The target is the response regulator protein TmoT from Burkholderiaceae.

Target sequence: MDTSHIVSIVDDDDAVRLATASLVRSFGWDVNDFASAEAFLNSGRVDQTSFLISDIRMPGMSGIELHDCLLKQGHAPPTIFITAFPTAVLHAQTQAQGALALLEKPVDANVIAHWLTTALGSP

Starting nanobody, numbered sequentially along the chain: QVQLVESGGGLVQAGGSLRLSCAASGSTSGITQMGWYRQAPGKQRELVAAILLDGTIKYADSVKGRFTLSRDNAKNTVYLQMNSLKPEDTAVYYCNVFVRRRYWGQGTQVTVSS

A model of the two together, with the target as the first chain:
Amino acid sequence: MDTSHIVSIVDDDDAVRLATASLVRSFGWDVNDFASAEAFLNSGRVDQTSFLISDIRMPGMSGIELHDCLLKQGHAPPTIFITAFPTAVLHAQTQAQGALALLEKPVDANVIAHWLTTALGSP
Amino acid sequence: QVQLVESGGGLVQAGGSLRLSCAASGSTSGITQMGWYRQAPGKQRELVAAILLDGTIKYADSVKGRFTLSRDNAKNTVYLQMNSLKPEDTAVYYCNVFVRRRYWGQGTQVTVSS
């Protein structure tokens, strides 16, 4: 049995973060959630993360900066970004970063499930 | 579950070329990311080049225009063509793949003499 099935969620909005974690758990995935990019990076949980769901705009390090840091160190898993404020510029930035998708809040359960299945298969 | 075999490293004069290969075997269905990282003595491991799940290829600024990452999906192999090598490219080069979790090769030494 593969032990690398943890989805990490990074979002400074407590309500959104906990709702997203609950949704992903309801699909059968194990979840760690973090209130900031720095909390995630300092958690000791980075190398066991199989999939990252991150808000873009957060105090301190942004979601895009987080992904770039992870990529440079060899720790970047498959990633989707979420945002309350999608723009064409932001879609282009996330595509250039190599993210699988940029999703508008509130996120669609079917879309999250699709990307998790695409990247990880079944729980 | 996934085994990585790196090859193609060695000693080369500055300005020369090397081609690194990394072949993945075992439970390789669903490889989503592949790439190369390097670590020089006393330095942190750094990205050289990676192919991400959406097909985006990312290069470190220090190697853009000199190194080319490619892959052969039929052989589960990724290649790093390194041209115009410089002494600062000297490092152990590590292959990296992601198949539900991250796997690393044992590394291959590249030494560029001046």

Every structure and binding outcome here is computed, and none is measured.

Q: What do Q33M in the binder's CDR1, and L53I and K58N in CDR2, do to the starting design?

A: The variant underperforms in silico, so the start remains the baseline. M33 packs against target P78, but position 53 trades target L100 for L120, and position 58 leaves target L71. The binder also docks differently, which makes individual effects hard to separate.

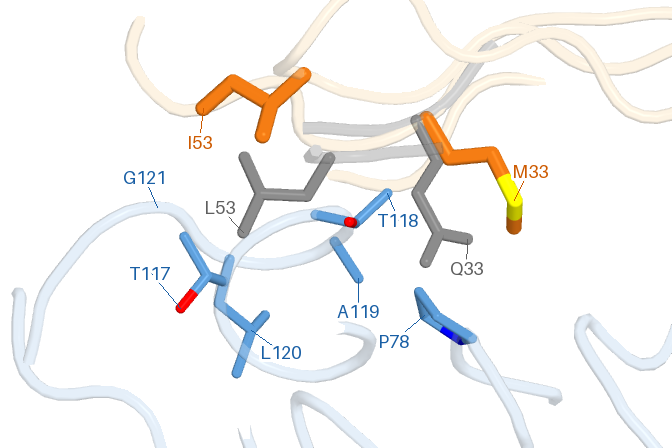
L53I and Q33M near target P78, A119 and L120, with the old binder overlaid on the new pose (old side chains gray, new orange, target blue). Here and below, any dashes link polar atoms that lie close in one sampled model; the text counts only contacts that most of the models share.

Q: How does the binder respond to D54G and K58R in CDR2, with R100K in CDR3?

A: These mutations are predicted to stabilize the complex and form the new baseline. R58 keeps the packing on target L71, adds a salt bridge to D68 and reaches Q97. G54 gives up target G98, and K100 loses a hydrogen bond to target H5. Arginine's reach and charge plausibly outweigh those losses.

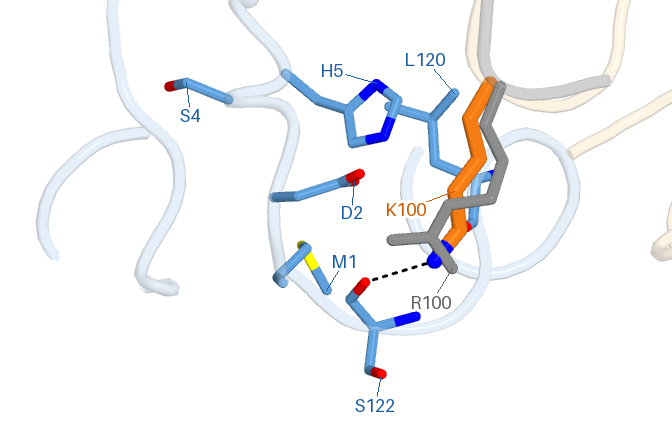
R100K beside target H5 and L120.

Q: What follows from G30N in CDR1 and L53F?

A: The pair outperforms the baseline in silico and is carried forward. Position 53 stays on target L100 and exchanges A119 for W115, a natural partner for an aromatic ring. N30 only grazes target T118, so F53 is the likelier contributor.

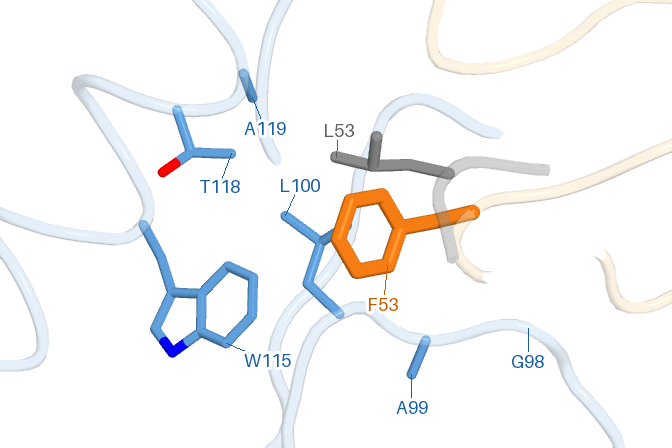
L53F beside target L100, W115 and A119.

Q: How do F53Y, R58Y and K100N fare?

A: They are predicted to destabilize the complex strongly. Y53 keeps the same partners and N100 stays near target H5 and L120, but Y58 loses target D68 and Q97. The binder's framework also loses hydrogen bonds to the backbone of target L71, K72 and Q73.

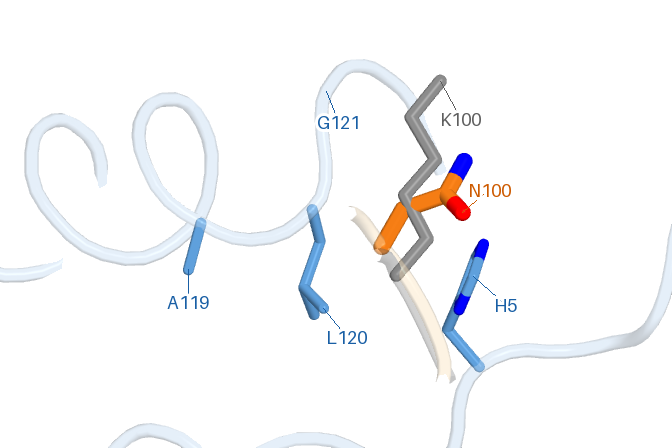
K100N beside target H5 and L120.

Q: What about F98L and K100R, both in CDR3?

A: The variant performs about level in silico, and the baseline stays. Where F98 covers target S50, P77 and P78, the smaller leucine holds only P78. R100 trades a hydrogen bond with target H5 for one with the L120 backbone, which may compensate.

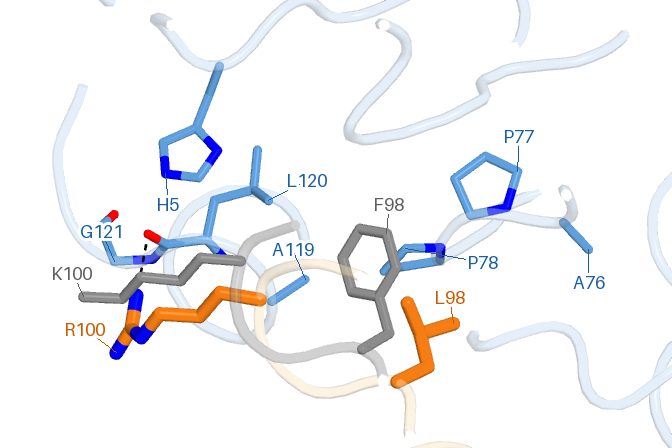
K100R and F98L near target H5, P78 and L120.

Q: What happens with T32R and Q33L in CDR1, plus R102Y in CDR3?

A: This variant underperforms badly in silico. It has no reliable docking arrangement, so new contacts cannot be read. In the baseline, Q33 and R102 hydrogen-bond to the backbone of the target's G74–A76 loop, something a leucine side chain cannot do.

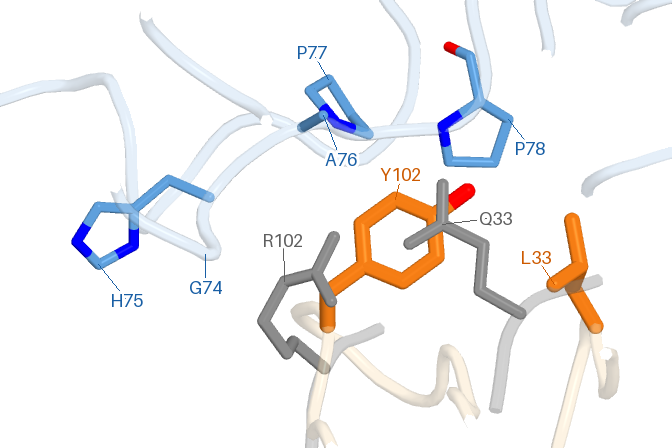
R102Y and Q33L beside the target loop from G74 to P78.

Q: Where do Q33M, F53L and K100R lead?

A: Predicted stability is essentially unchanged, and the baseline holds. M33 loses the hydrogen bond to target A76, and L53 keeps target L100 but not W115. Meanwhile R100 engages target H5, S50 and L120, so gains and losses may cancel.

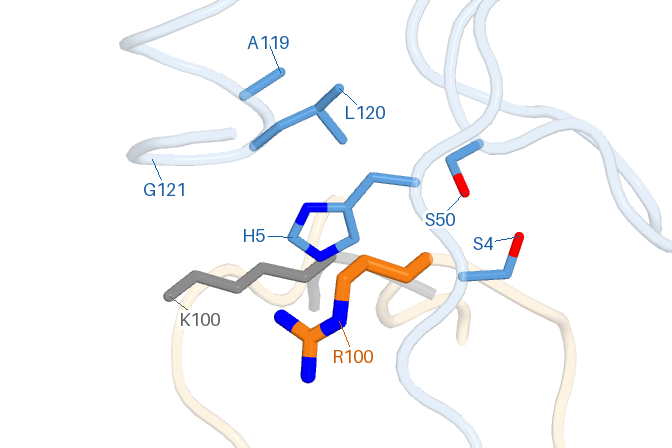
K100R among target H5, S50 and L120.

Q: What is the effect of F53I with R58Y?

A: A large destabilization of the complex is predicted. I53 loses target W115, while Y58 replaces the salt bridge to target D68 with a hydrogen bond and drops Q97. The previous variant tolerates losing W115, which casts suspicion on position 58.

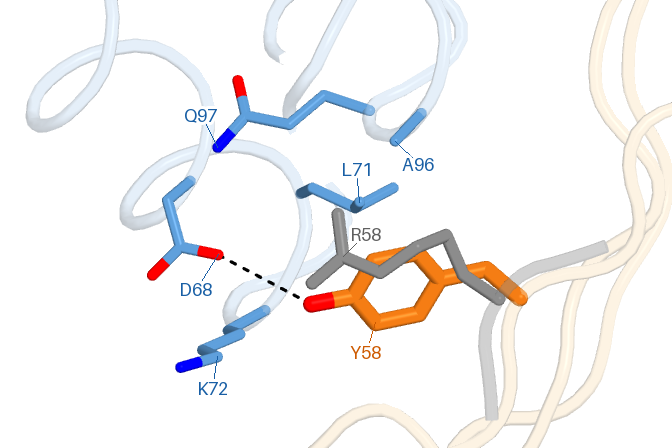
R58Y beside target D68, L71 and Q97.

Q: How does R58Y do alongside F98W and R102S?

A: The variant falls far below the baseline in silico. W98 still covers target P77 and P78, but Y58 loses its partners and merely brushes target K72. The short S102 gives up the hydrogen bonds to target G74 and A76.

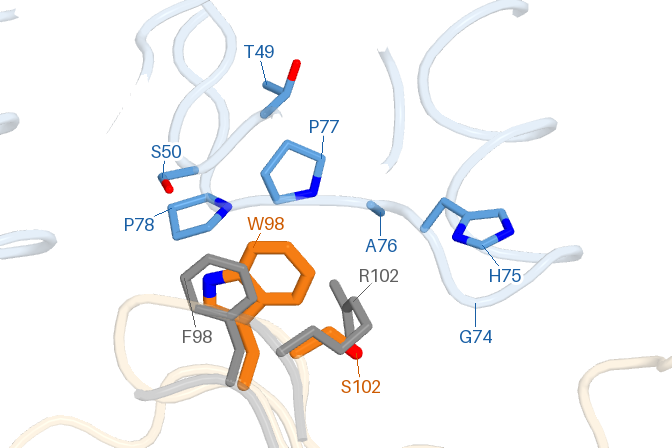
F98W and R102S along target G74 to P78.

Q: What comes of Q33Y, F53Y and R58H?

A: They are predicted to destabilize the complex severely, and no dependable pose emerges. Histidine is shorter than arginine and mostly neutral, so it probably pairs poorly with target D68, though the tyrosines may also contribute.

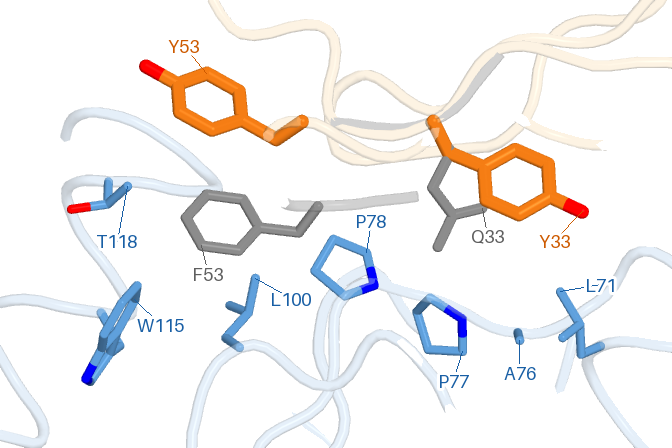
F53Y and Q33Y near target P78, L100 and W115, with the variant overlaid on the earlier pose.

Q: What about T56S in CDR2, with F98Q and R102G?

A: In silico, this variant underperforms by a wide margin. S56 stays in light contact with the target, but polar Q98 leaves target P77 and P78 for H75, and G102 loses the loop entirely. The pose shifts, perhaps because CDR3 loses much of its grip.

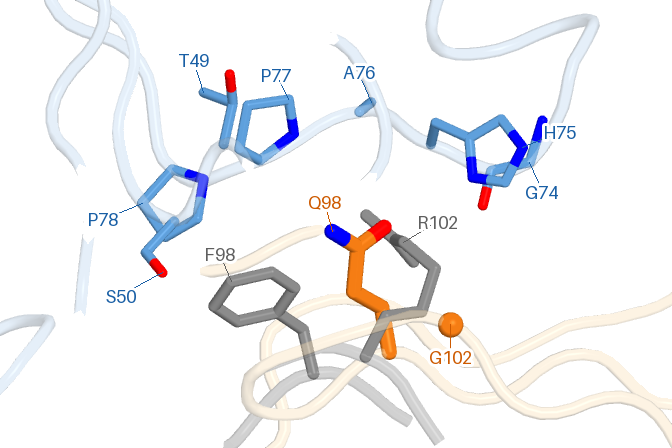
F98Q and R102G beside target G74, H75, P77 and P78.

Q: How do T32M, L52S in CDR2 and R102N compare with the baseline?

A: They outperform it in silico and become the new baseline. T32 only skims target P78, whereas the longer, nonpolar M32 packs against P78, L100 and A119, the likeliest source of the gain. S52 keeps target G98 but releases L71. N102 makes less contact than arginine, yet preserves the hydrogen bond to the target G74 backbone.

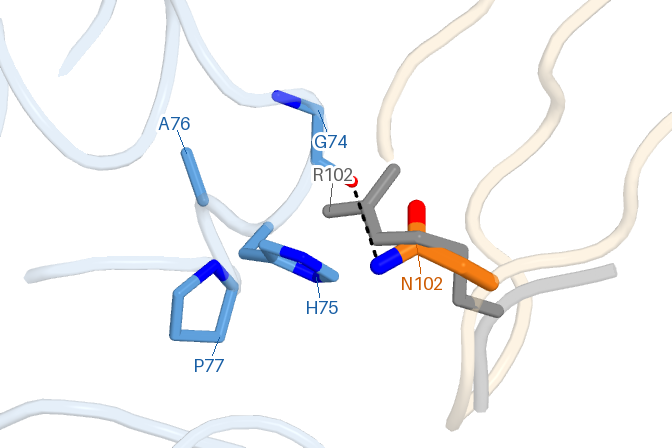
R102N beside target G74, H75 and A76.

Q: What do F53K, R58S and F98S do?

A: The prediction is a greatly destabilized complex, with no trustworthy pose. The mutations remove the rings that rest on target W115 and P78, along with the charge that meets D68. Lysine and serine are probably poor substitutes on those nonpolar surfaces.

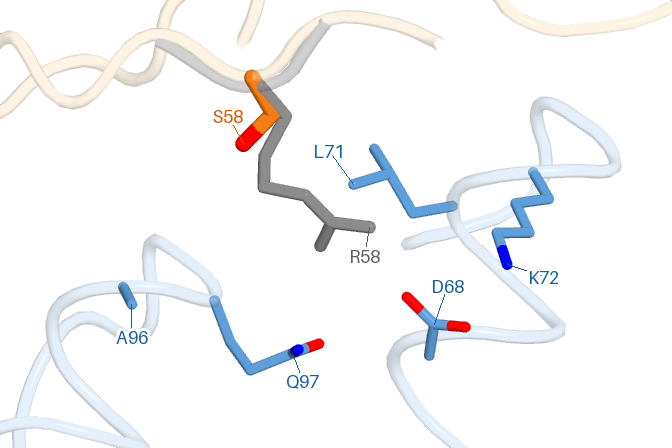
R58S near target D68, L71 and Q97, with the variant overlaid on the earlier pose.

Q: What if N30G, M32T and K100R restore the starting residues?

A: The variant underperforms heavily in silico. T32 holds target P78 but loses L100 and A119, R100 lets go of target L120, and position 30 remains marginal. Since K100R also appears in level-performing variants, losing methionine is the more probable cause.

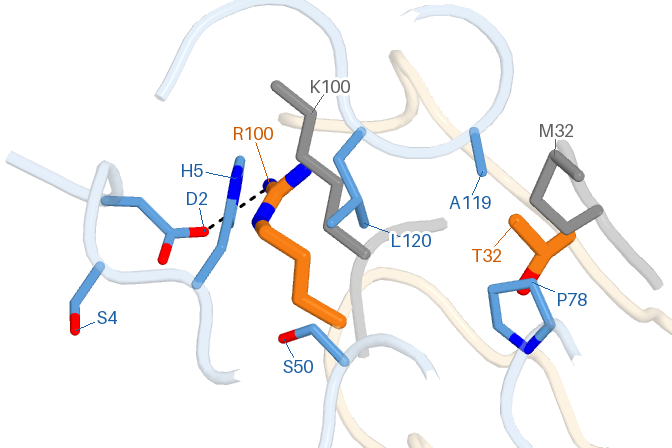
K100R and M32T near target H5, P78, A119 and L120.

Q: How about S52H, R58F and K100T?

A: These are predicted to destabilize the complex sharply, leaving its pose uncertain. Phenylalanine can neither pair with target D68 nor hydrogen-bond to Q97 through its side chain. H52 also adds bulk near target G98, and T100 shortens the reach toward target L120.

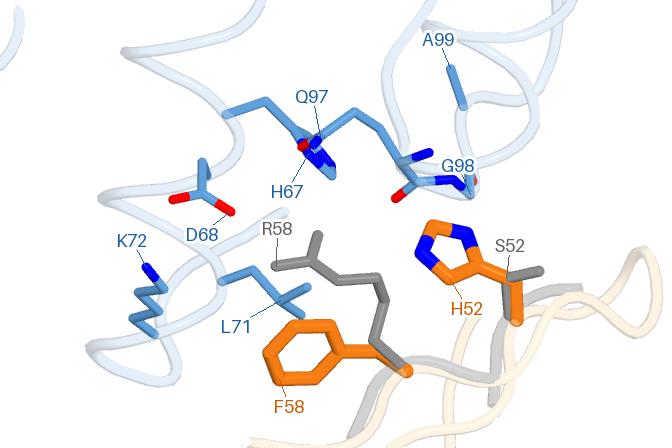
R58F and S52H near target D68, L71 and G98, with the variant overlaid on the earlier pose.

Q: What results from S52G, R58K and N102I?

A: The variant performs far worse in silico. K58 retains target D68 and L71 but loses Q97, I102 cannot maintain the hydrogen bond to target G74, and G52 hardly meets target G98. Evidently, keeping the salt bridge is not enough.

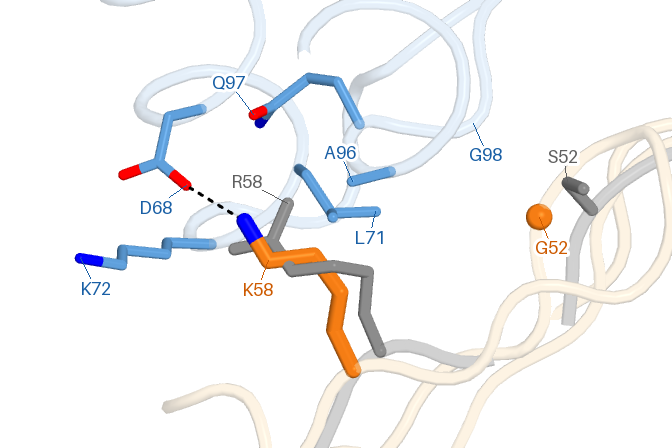
R58K and S52G beside target D68, L71, Q97 and G98.

Q: What happens with N30F, F98L and R101E in CDR3?

A: Strong destabilization of the complex is predicted, with no credible pose. F98L is tolerated in an earlier variant, N30 makes only glancing contact, and R101 has no lasting target partner. The contacts do not explain this result.

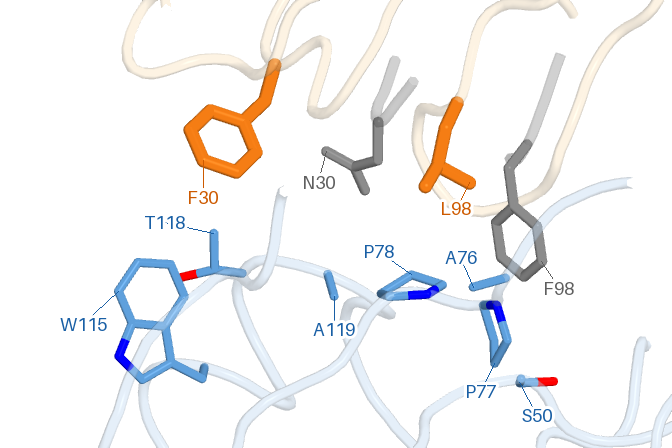
F98L and N30F near target P77, P78, T118 and A119.

The best design carries G30N, T32M, L52S, L53F, D54G, K58R, R100K and R102N. It far outperforms the start in silico, and its interface is modelled with confidence.

Final sequence: QVQLVESGGGLVQAGGSLRLSCAASGSTSNIMQMGWYRQAPGKQRELVAAISFGGTIRYADSVKGRFTLSRDNAKNTVYLQMNSLKPEDTAVYYCNVFVKRNYWGQGTQVTVSS

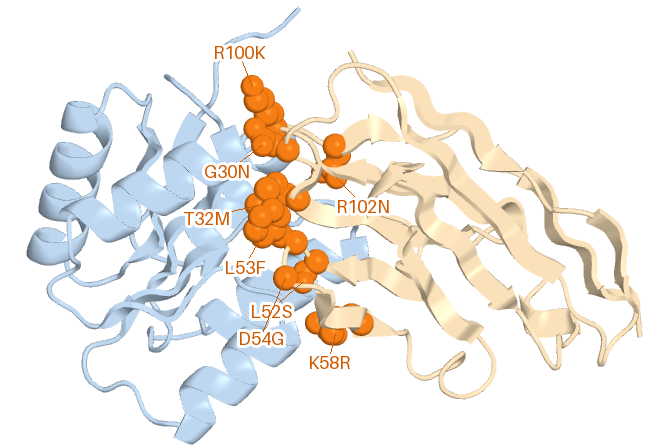
The final complex, with the target pale blue, the binder pale orange and the mutated side chains as orange spheres.

The predictions favor arginine at binder position 58, where it pairs with D68 and packs on L71 in a target helix while hydrogen-bonding to Q97. Every variant that replaces it does much worse, although always with other mutations present.

They also favor nonpolar side chains over target P78, L100, W115 and A119, supplied by binder M32, F53 and F98. Leucine appears tolerable at 53 or 98 in some combinations. The exposed target backbone from L71 to G74 suits hydrogen-bonding partners: framework Y37 and R45, plus asparagine or arginine at 102. Framework L47 and W104 pack along the same stretch, and lysine or arginine at binder position 100 fits beside target H5.

The changes to avoid, on these predictions, are replacing R58, shortening M32, putting small or flexible polar side chains at 53 or 98, and removing the hydrogen bond from 102 to the target loop.